Client: My target is a STAS domain-containing protein from an unclassified Rhizobium, possibly just one domain of it: MPSHPLILPSTLSIRHAATTREQLLATLEKHEAVEVEFPDGCDADLSLIQLIEAARRHADTHGKRLSLKTAANGRVFDVLERGGFLSDMDPAFSQFWLHRKEIQ

The starting binder is this nanobody: QVKLQQSGGGLVQPGGSLRLSCAASESVSSSSLLGWYRQAPGNQRELVATISYRGATYYADSVKGRFTISRDNAKNTVYLQMNNLEPGDTAVYYCNLFQLEERPPPQDYWGQGTQVTVSS

Predicted starting complex, target first:
């Protein structure tokens, strides 16, 4: 099942959130499945996590799929940890952000 | 290759305590989760607890309030303090390192397992 790649810019903080939101939504409007890539060394903060989570809900409501090319690492992982997201082991969250499958 | 060496475990009476340790052979990434899983005969392996590099913890409902996970990043070691042990805690306990690298896929490493038996 092919996903349309969306490579985001390295500037992903709150300052750029409106631009990032527009890019995410426009891409989801045109494609049934979108695969987001965060560039190495990207500048991210809590607003990115919240925006991606909102985009996940939007995609799900409209029968579309949103995924990450790679598991969250570097700055994005640090934001997840410091933001308290790793204290909730919701399977859908873990699969989306960490690419962690349930142990069988 | 990261190797995980477990220690601790054994036989204990109900209500007793044990402490499990697990040392990684190399420094672990700050983008890592250390944890403990367990598997009783005839059951699937289940998550017990995890801890992130900066100390964020998760516990399965069945062990909350009785088990405490901790880590010492200087020693690359994770611990599980198990108090008020019950016969239902009897299982092989496995240490786990889930390491998020720049390159996919994330890496999973497992310790050799140690038996914990709670019996009178």
């Amino acid at each position: 099942m092919p996903s349309h790649p969306l490579i985001l810019p390295s500037t992903l903080s709150i300052r750029h959130a409106a631009t990032t939101r527009e890019q995410l939504l426009a891409t989801l409007e045109k494609h049934e499945a979108v695969e987001v890539e965060f560039p190495d060394g990207c500048d991210a903060d809590l607003s990115l996590i919240q925006l991606i989570e909102a985009a996940r809900r939007h995609a799900d409501t409209h029968g579309k799929r949103l995924s990450l090319k790679t598991a969250a690492n570097g700055r994005v992982f640090d934001v997840l940890e410091r933001g308290g997201f790793l204290s909730d082991m919701d399977p859908a969250f873990s699969q989306f952000w960490l690419h962690r499958k349930e142990i069988q | 290759q990261v190797k995980l060496q477990q220690s601790g475990g054994g036989l204990v009476q109900p209500g007793g305590s044990l402490r499990l340790s697990c040392a990684a052979s190399e420094s672990v990434s700050s983008s890592s989760l250390l944890g403990w899983y367990r598997q009783a005969p005839g059951n699937q392996r289940e998550l017990v607890a995890t801890i992130s590099y900066r100390g964020a913890t998760y516990y399965a409902d069945s062990v909350k309030g009785r088990f405490t996970i901790s880590r010492d990043n200087a020693k690359n070691t994770v611990y599980l303090q198990m108090n008020n042990l019950e016969p239902g805690d009897t299982a092989v306990y496995y240490c786990n390192l889930f390491q998020l690298e720049e390159r996919p896929p994330p890496q999973d490493y497992w310790g050799q397992g140690t038996q914990v038996t709670v019996s009178s």

Where do they meet?

Consultant: The site spans helical target residues, including F77, D78, E81, S87 and L98, and loop residues such as N73, M89, H99 and R100. Initially, the binder's CDR1 lies against target F77, CDR2 faces D78 and E81, and CDR3 covers L98 through R100. Numbering is sequential along each chain, not by an antibody scheme. The structures are predicted and each outcome comes from comparing modelled interfaces, so nothing here is measured.

Client: The first trial is S31->E, in CDR1. What happens?

Consultant: It is expected to reduce affinity. Binder S31 rests against target F77, and a charged group may be a poor neighbor for that ring. The variant cannot be placed reliably, however, so its contacts are unknown.

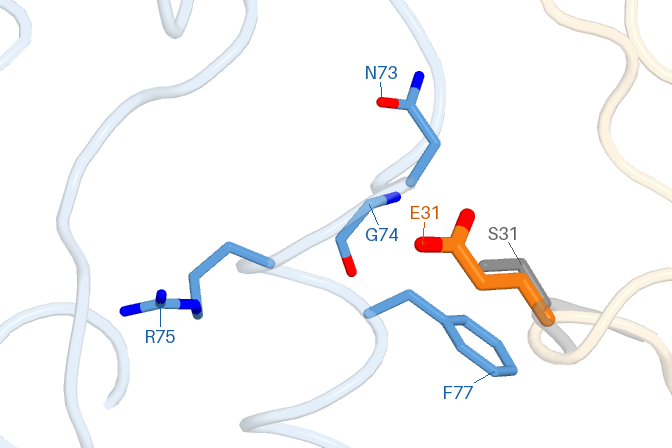
S31->E, laid onto the earlier pose, with the old side chain gray, the new one orange, and target N73, G74, R75 and F77 blue. These views use one predicted model apiece and draw its polar contacts as dashes; some don't hold up in repeat predictions, and the text doesn't count them.

Client: What about S30->T in CDR1 with S52->D in CDR2?

Consultant: The pair is computed to be unfavorable. Binder S30 only grazes target F77 and E81, while binder S52 hydrogen bonds to E81. Aspartate could repel that glutamate, but the variant has no dependable pose and neither change is tested alone.

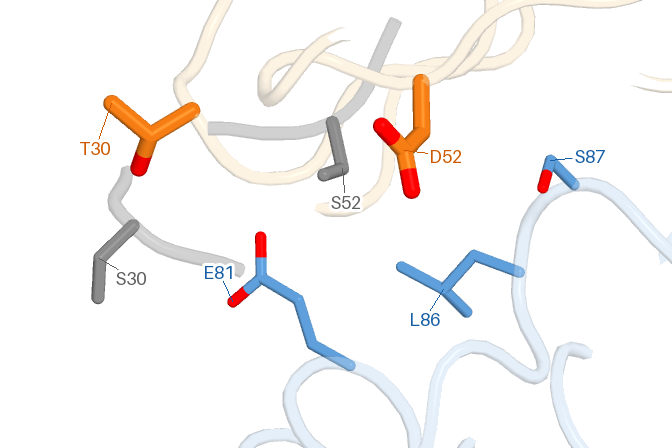
S52->D and S30->T, with target E81, L86 and S87.

Client: And S31->Y?

Consultant: Predicted affinity stays about the same. Tyrosine keeps the contact with target F77 and also reaches G74, to no evident benefit. The starting design remains the running best.

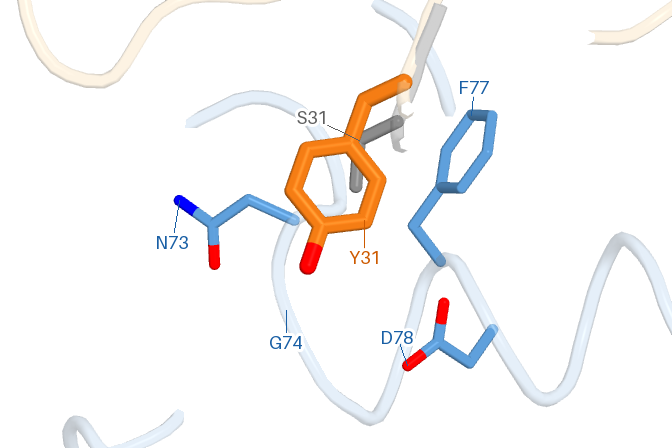
S31->Y, with target N73, G74, F77 and D78.

Client: What does F98->Y do in CDR3?

Consultant: This variant is predicted to bind far more tightly and becomes the running best. Phenylalanine already sits against target L98 and R100. Tyrosine preserves that fit and adds hydrogen bonds to the backbone of target L98 and H99. Its hydroxyl probably anchors an already well-placed ring, outweighing a lost contact between binder P106 and target H99.

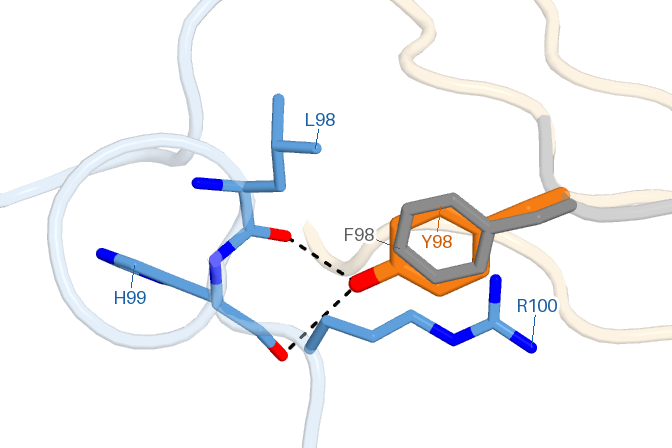
F98->Y, with target L98, H99 and R100.

Client: How does T57->A in CDR2 fare?

Consultant: It is computed to be neutral and is not kept. Both residues make a backbone hydrogen bond with target S87, which suggests that the threonine side chain contributes little.

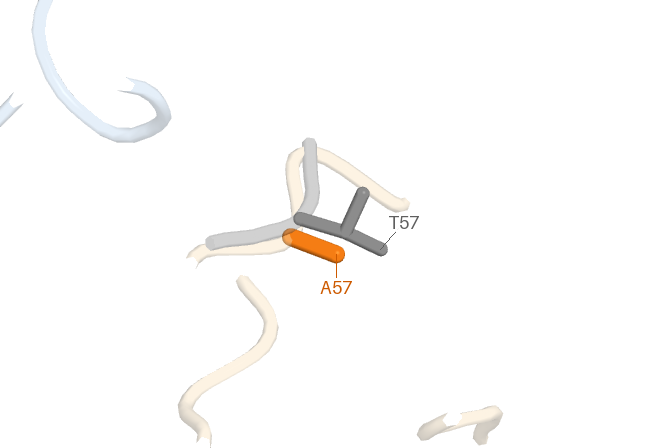
T57->A, with no target residue near enough to draw.

Client: Suppose G55->F in CDR2 comes with D108->S in CDR3?

Consultant: Together they are expected to reduce affinity sharply. Binder G55 skims target E81, and binder D108 forms a salt bridge with target R100. Neither replacement holds a steady contact, the binder shifts, and its T57 loses the bond to target S87. The missing charge or the bulk replacing a flexible glycine could each be responsible.

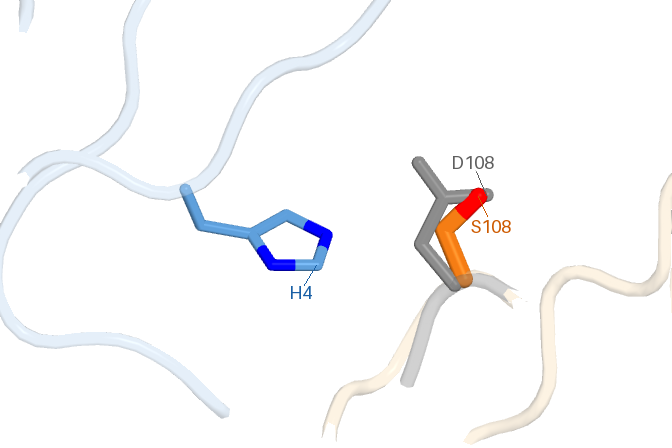
D108->S, with the old binder laid onto the new pose and target H4 drawn.

Client: What comes of R54->Y in CDR2?

Consultant: The design is predicted to bind more weakly. In the running best, binder R54 forms salt bridges with target D78 and E81, although it lies near the positive R82. Tyrosine retains the packing and backbone hydrogen bond with E81, and binder E102 gains contact with target N73. Losing the charge pairing seems to matter more.

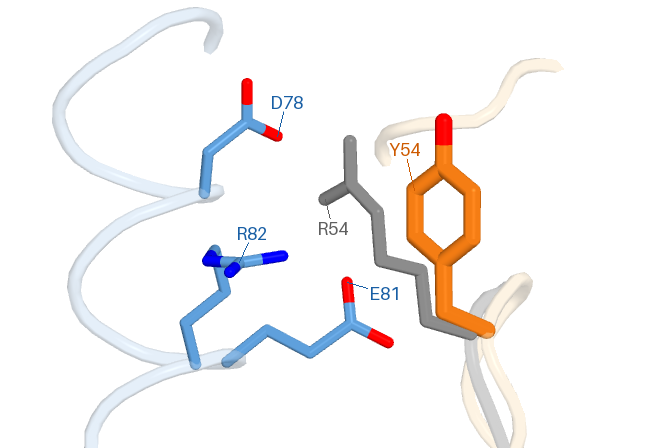
R54->Y, with target D78, E81 and R82.

Client: And L100->F in CDR3?

Consultant: That change is computed to be unfavorable. Leucine nestles against target F77 and L98, whereas phenylalanine keeps F77 but trades L98 for A72 and N73. The smaller, branched side chain may fit this hydrophobic patch better.

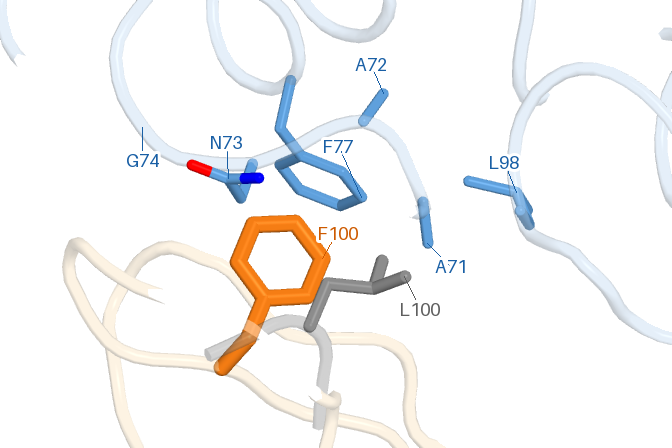
L100->F, with target A71, A72, N73, G74, F77 and L98.

Client: What about E101->H and E102->P in the same binder loop?

Consultant: They are expected to enhance affinity, and both join the running best. The two glutamates only brush target N73. Histidine stays at the fringe of target T70 and N73, while proline settles against N73. Proline may steady the loop, or shedding negative charge may help, but this trial cannot divide the credit.

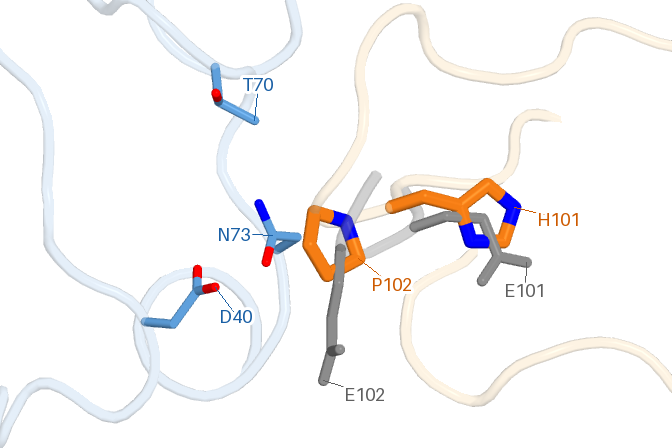
E102->P and E101->H, with target D40, T70 and N73.

Client: How does Y98->R compare?

Consultant: It is predicted to bind far more weakly. Arginine still bonds to the backbone of target L98 and H99, but gives up packing against L98 and brings positive charge beside target R100. Binder Y37 and N96 lose their hydrogen bonds to R100, and binder D108 loses its salt bridge. Repulsion plausibly breaks up this network, and renewed contact between binder P106 and target H99 does not compensate.

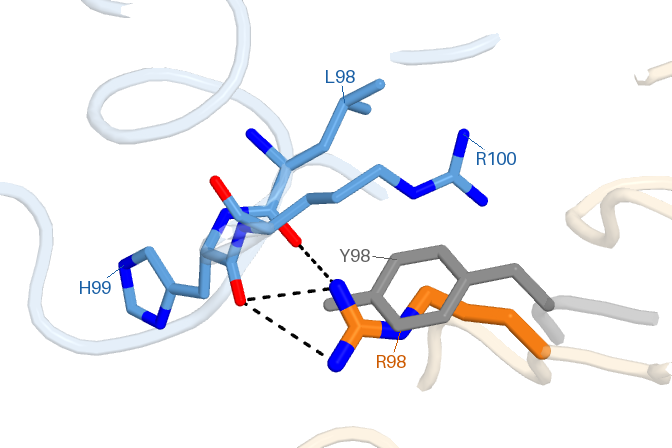
Y98->R, with target L98, H99 and R100.

Client: And Y98->F combined with D108->N?

Consultant: The combination is computed to be strongly unfavorable. The ring still lies against target L98 and R100, but its hydrogen bonds are gone. Neutral asparagine loses the salt bridge and hardly reaches R100, and binder P102 slips off target N73. The earlier F98->Y trial suggests that the hydroxyl matters, while the share due to D108->N is unresolved.

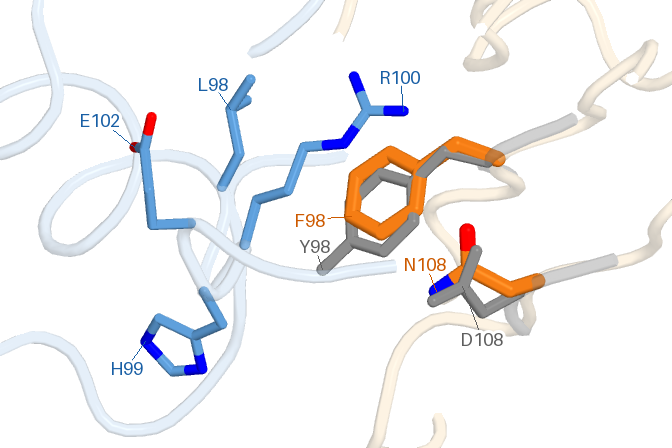
Y98->F and D108->N, with target L98, H99, R100 and E102.

Client: What does P102->L do?

Consultant: It is expected to reduce affinity. Proline's close contact with target N73 gives way to glancing contacts with D40, T70 and N73. This single change supports a role for proline itself, perhaps through its compact shape or its restraint on the backbone.

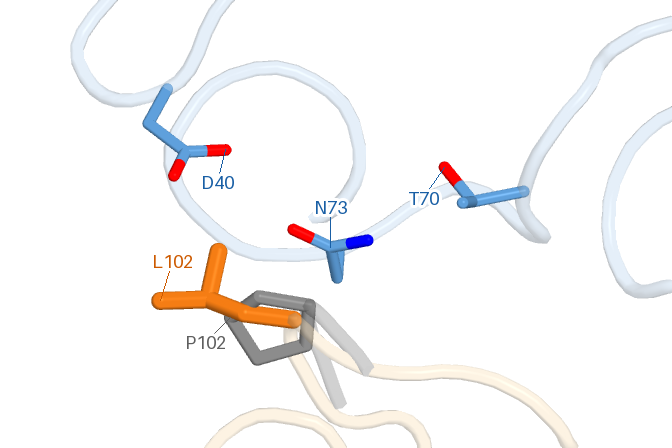
P102->L, with target D40, T70 and N73.

Client: What about Y98->I?

Consultant: The variant is predicted to bind much more weakly. Isoleucine still touches target R100 but loses the packing against L98 and the backbone hydrogen bonds, presumably for lack of reach and a hydroxyl. Binder P106 regains target H99, while binder T57 loses its bond to target S87.

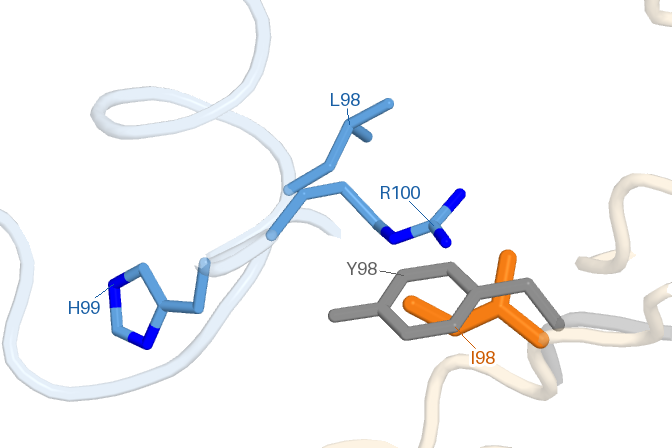
Y98->I, with target L98, H99 and R100.

Client: How does Y53->R in CDR2 turn out?

Consultant: Affinity is expected to be essentially unchanged, so the running best stands. Either side chain only skims target E81. Elsewhere, binder S31 gains contact with target N73, and the bond from binder T57 to target S87 disappears.

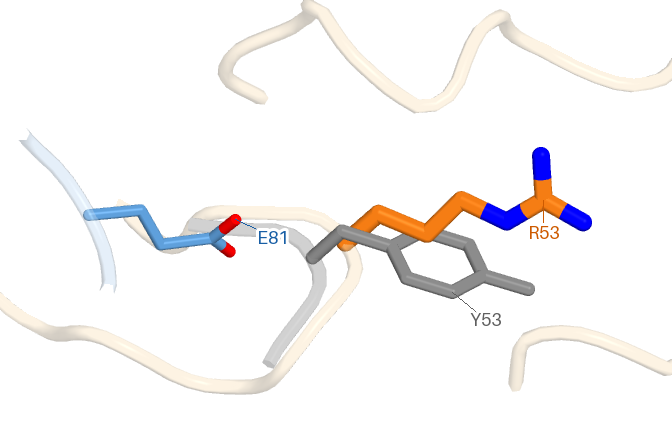
Y53->R, with target E81.

Client: And N96->K with H101->Q, both in CDR3?

Consultant: These changes are computed to be highly unfavorable. Binder N96 hydrogen bonds to target R100, whereas binder H101 has only faint contact with target T70 and N73. Lysine could repel R100, but that is tentative, since the changes come together and no trustworthy pose emerges.

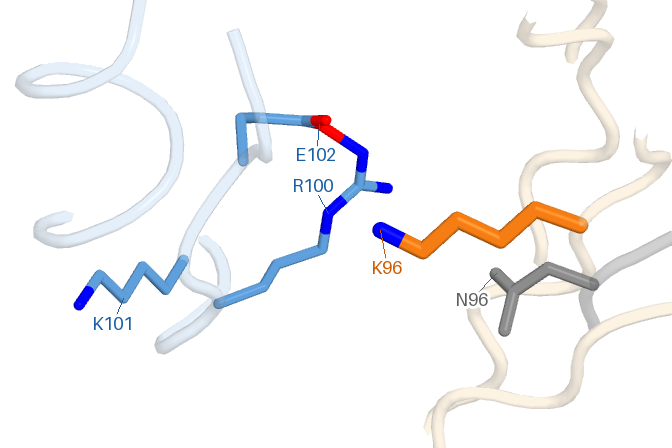
N96->K, with target R100, K101 and E102.

Client: What happens with Y58->W in CDR2?

Consultant: It is expected to enhance affinity and is carried forward. Tyrosine lies against target S87 and M89. Tryptophan keeps both, extends to I103 and hydrogen bonds to the M89 backbone. Its broader ring and NH donor likely suit this mix of hydrophobic side chains and accessible backbone.

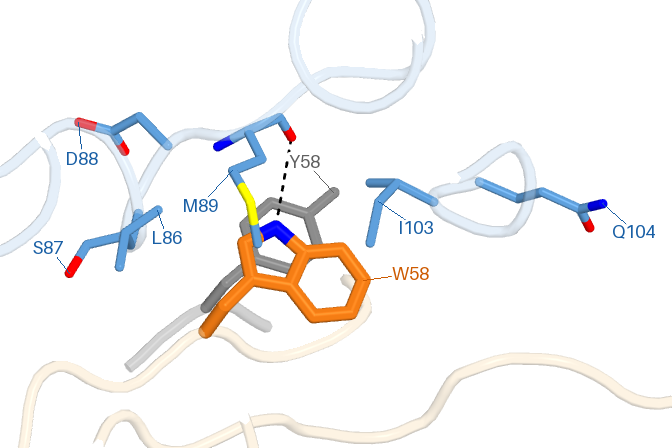
Y58->W, with target L86, S87, D88, M89, I103 and Q104.

Client: Which design is best overall?

Consultant: The one carrying Y58->W, F98->Y, E101->H and E102->P, which is predicted to bind far more tightly than the start, with a confidently modelled interface: QVKLQQSGGGLVQPGGSLRLSCAASESVSSSSLLGWYRQAPGNQRELVATISYRGATWYADSVKGRFTISRDNAKNTVYLQMNNLEPGDTAVYYCNLYQLHPRPPPQDYWGQGTQVTVSS

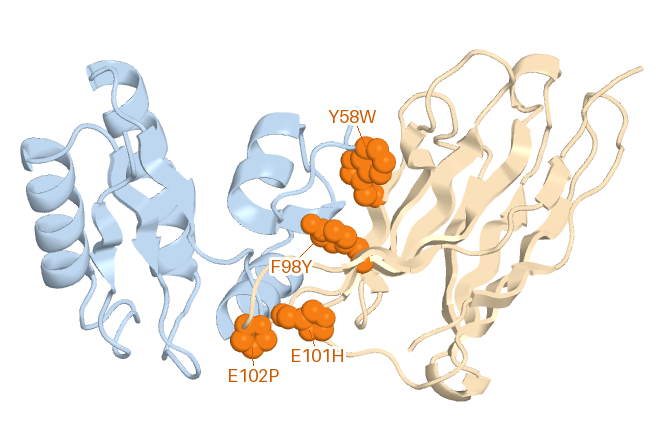
The whole final complex, with the target pale blue, the binder pale orange and side chains that differ from the start as orange spheres.

Client: So what does this target want from a binder?

Consultant: The predictions favor aromatic side chains that both pack and hydrogen bond to the target's backbone, above all tyrosine at binder position 98, and also tryptophan at 58. They favor surrounding target R100 with the binder's polar Y37 and N96 and acidic D108, though none of these is tested alone. Target D78 and E81 suit the binder's positive R54, with binder S52 also bonding to E81. In CDR3, leucine at 100 fits target F77 and L98, and proline at 102 fits target N73.

Binder positions 53 and 57 tolerate the changes tried, and 31 accepts tyrosine. The predictions argue against glutamate at 31, phenylalanine at 100, and giving up binder R54, Y98 or P102. They also disfavor positive charge beside target R100 and, less certainly, negative charge beside target E81.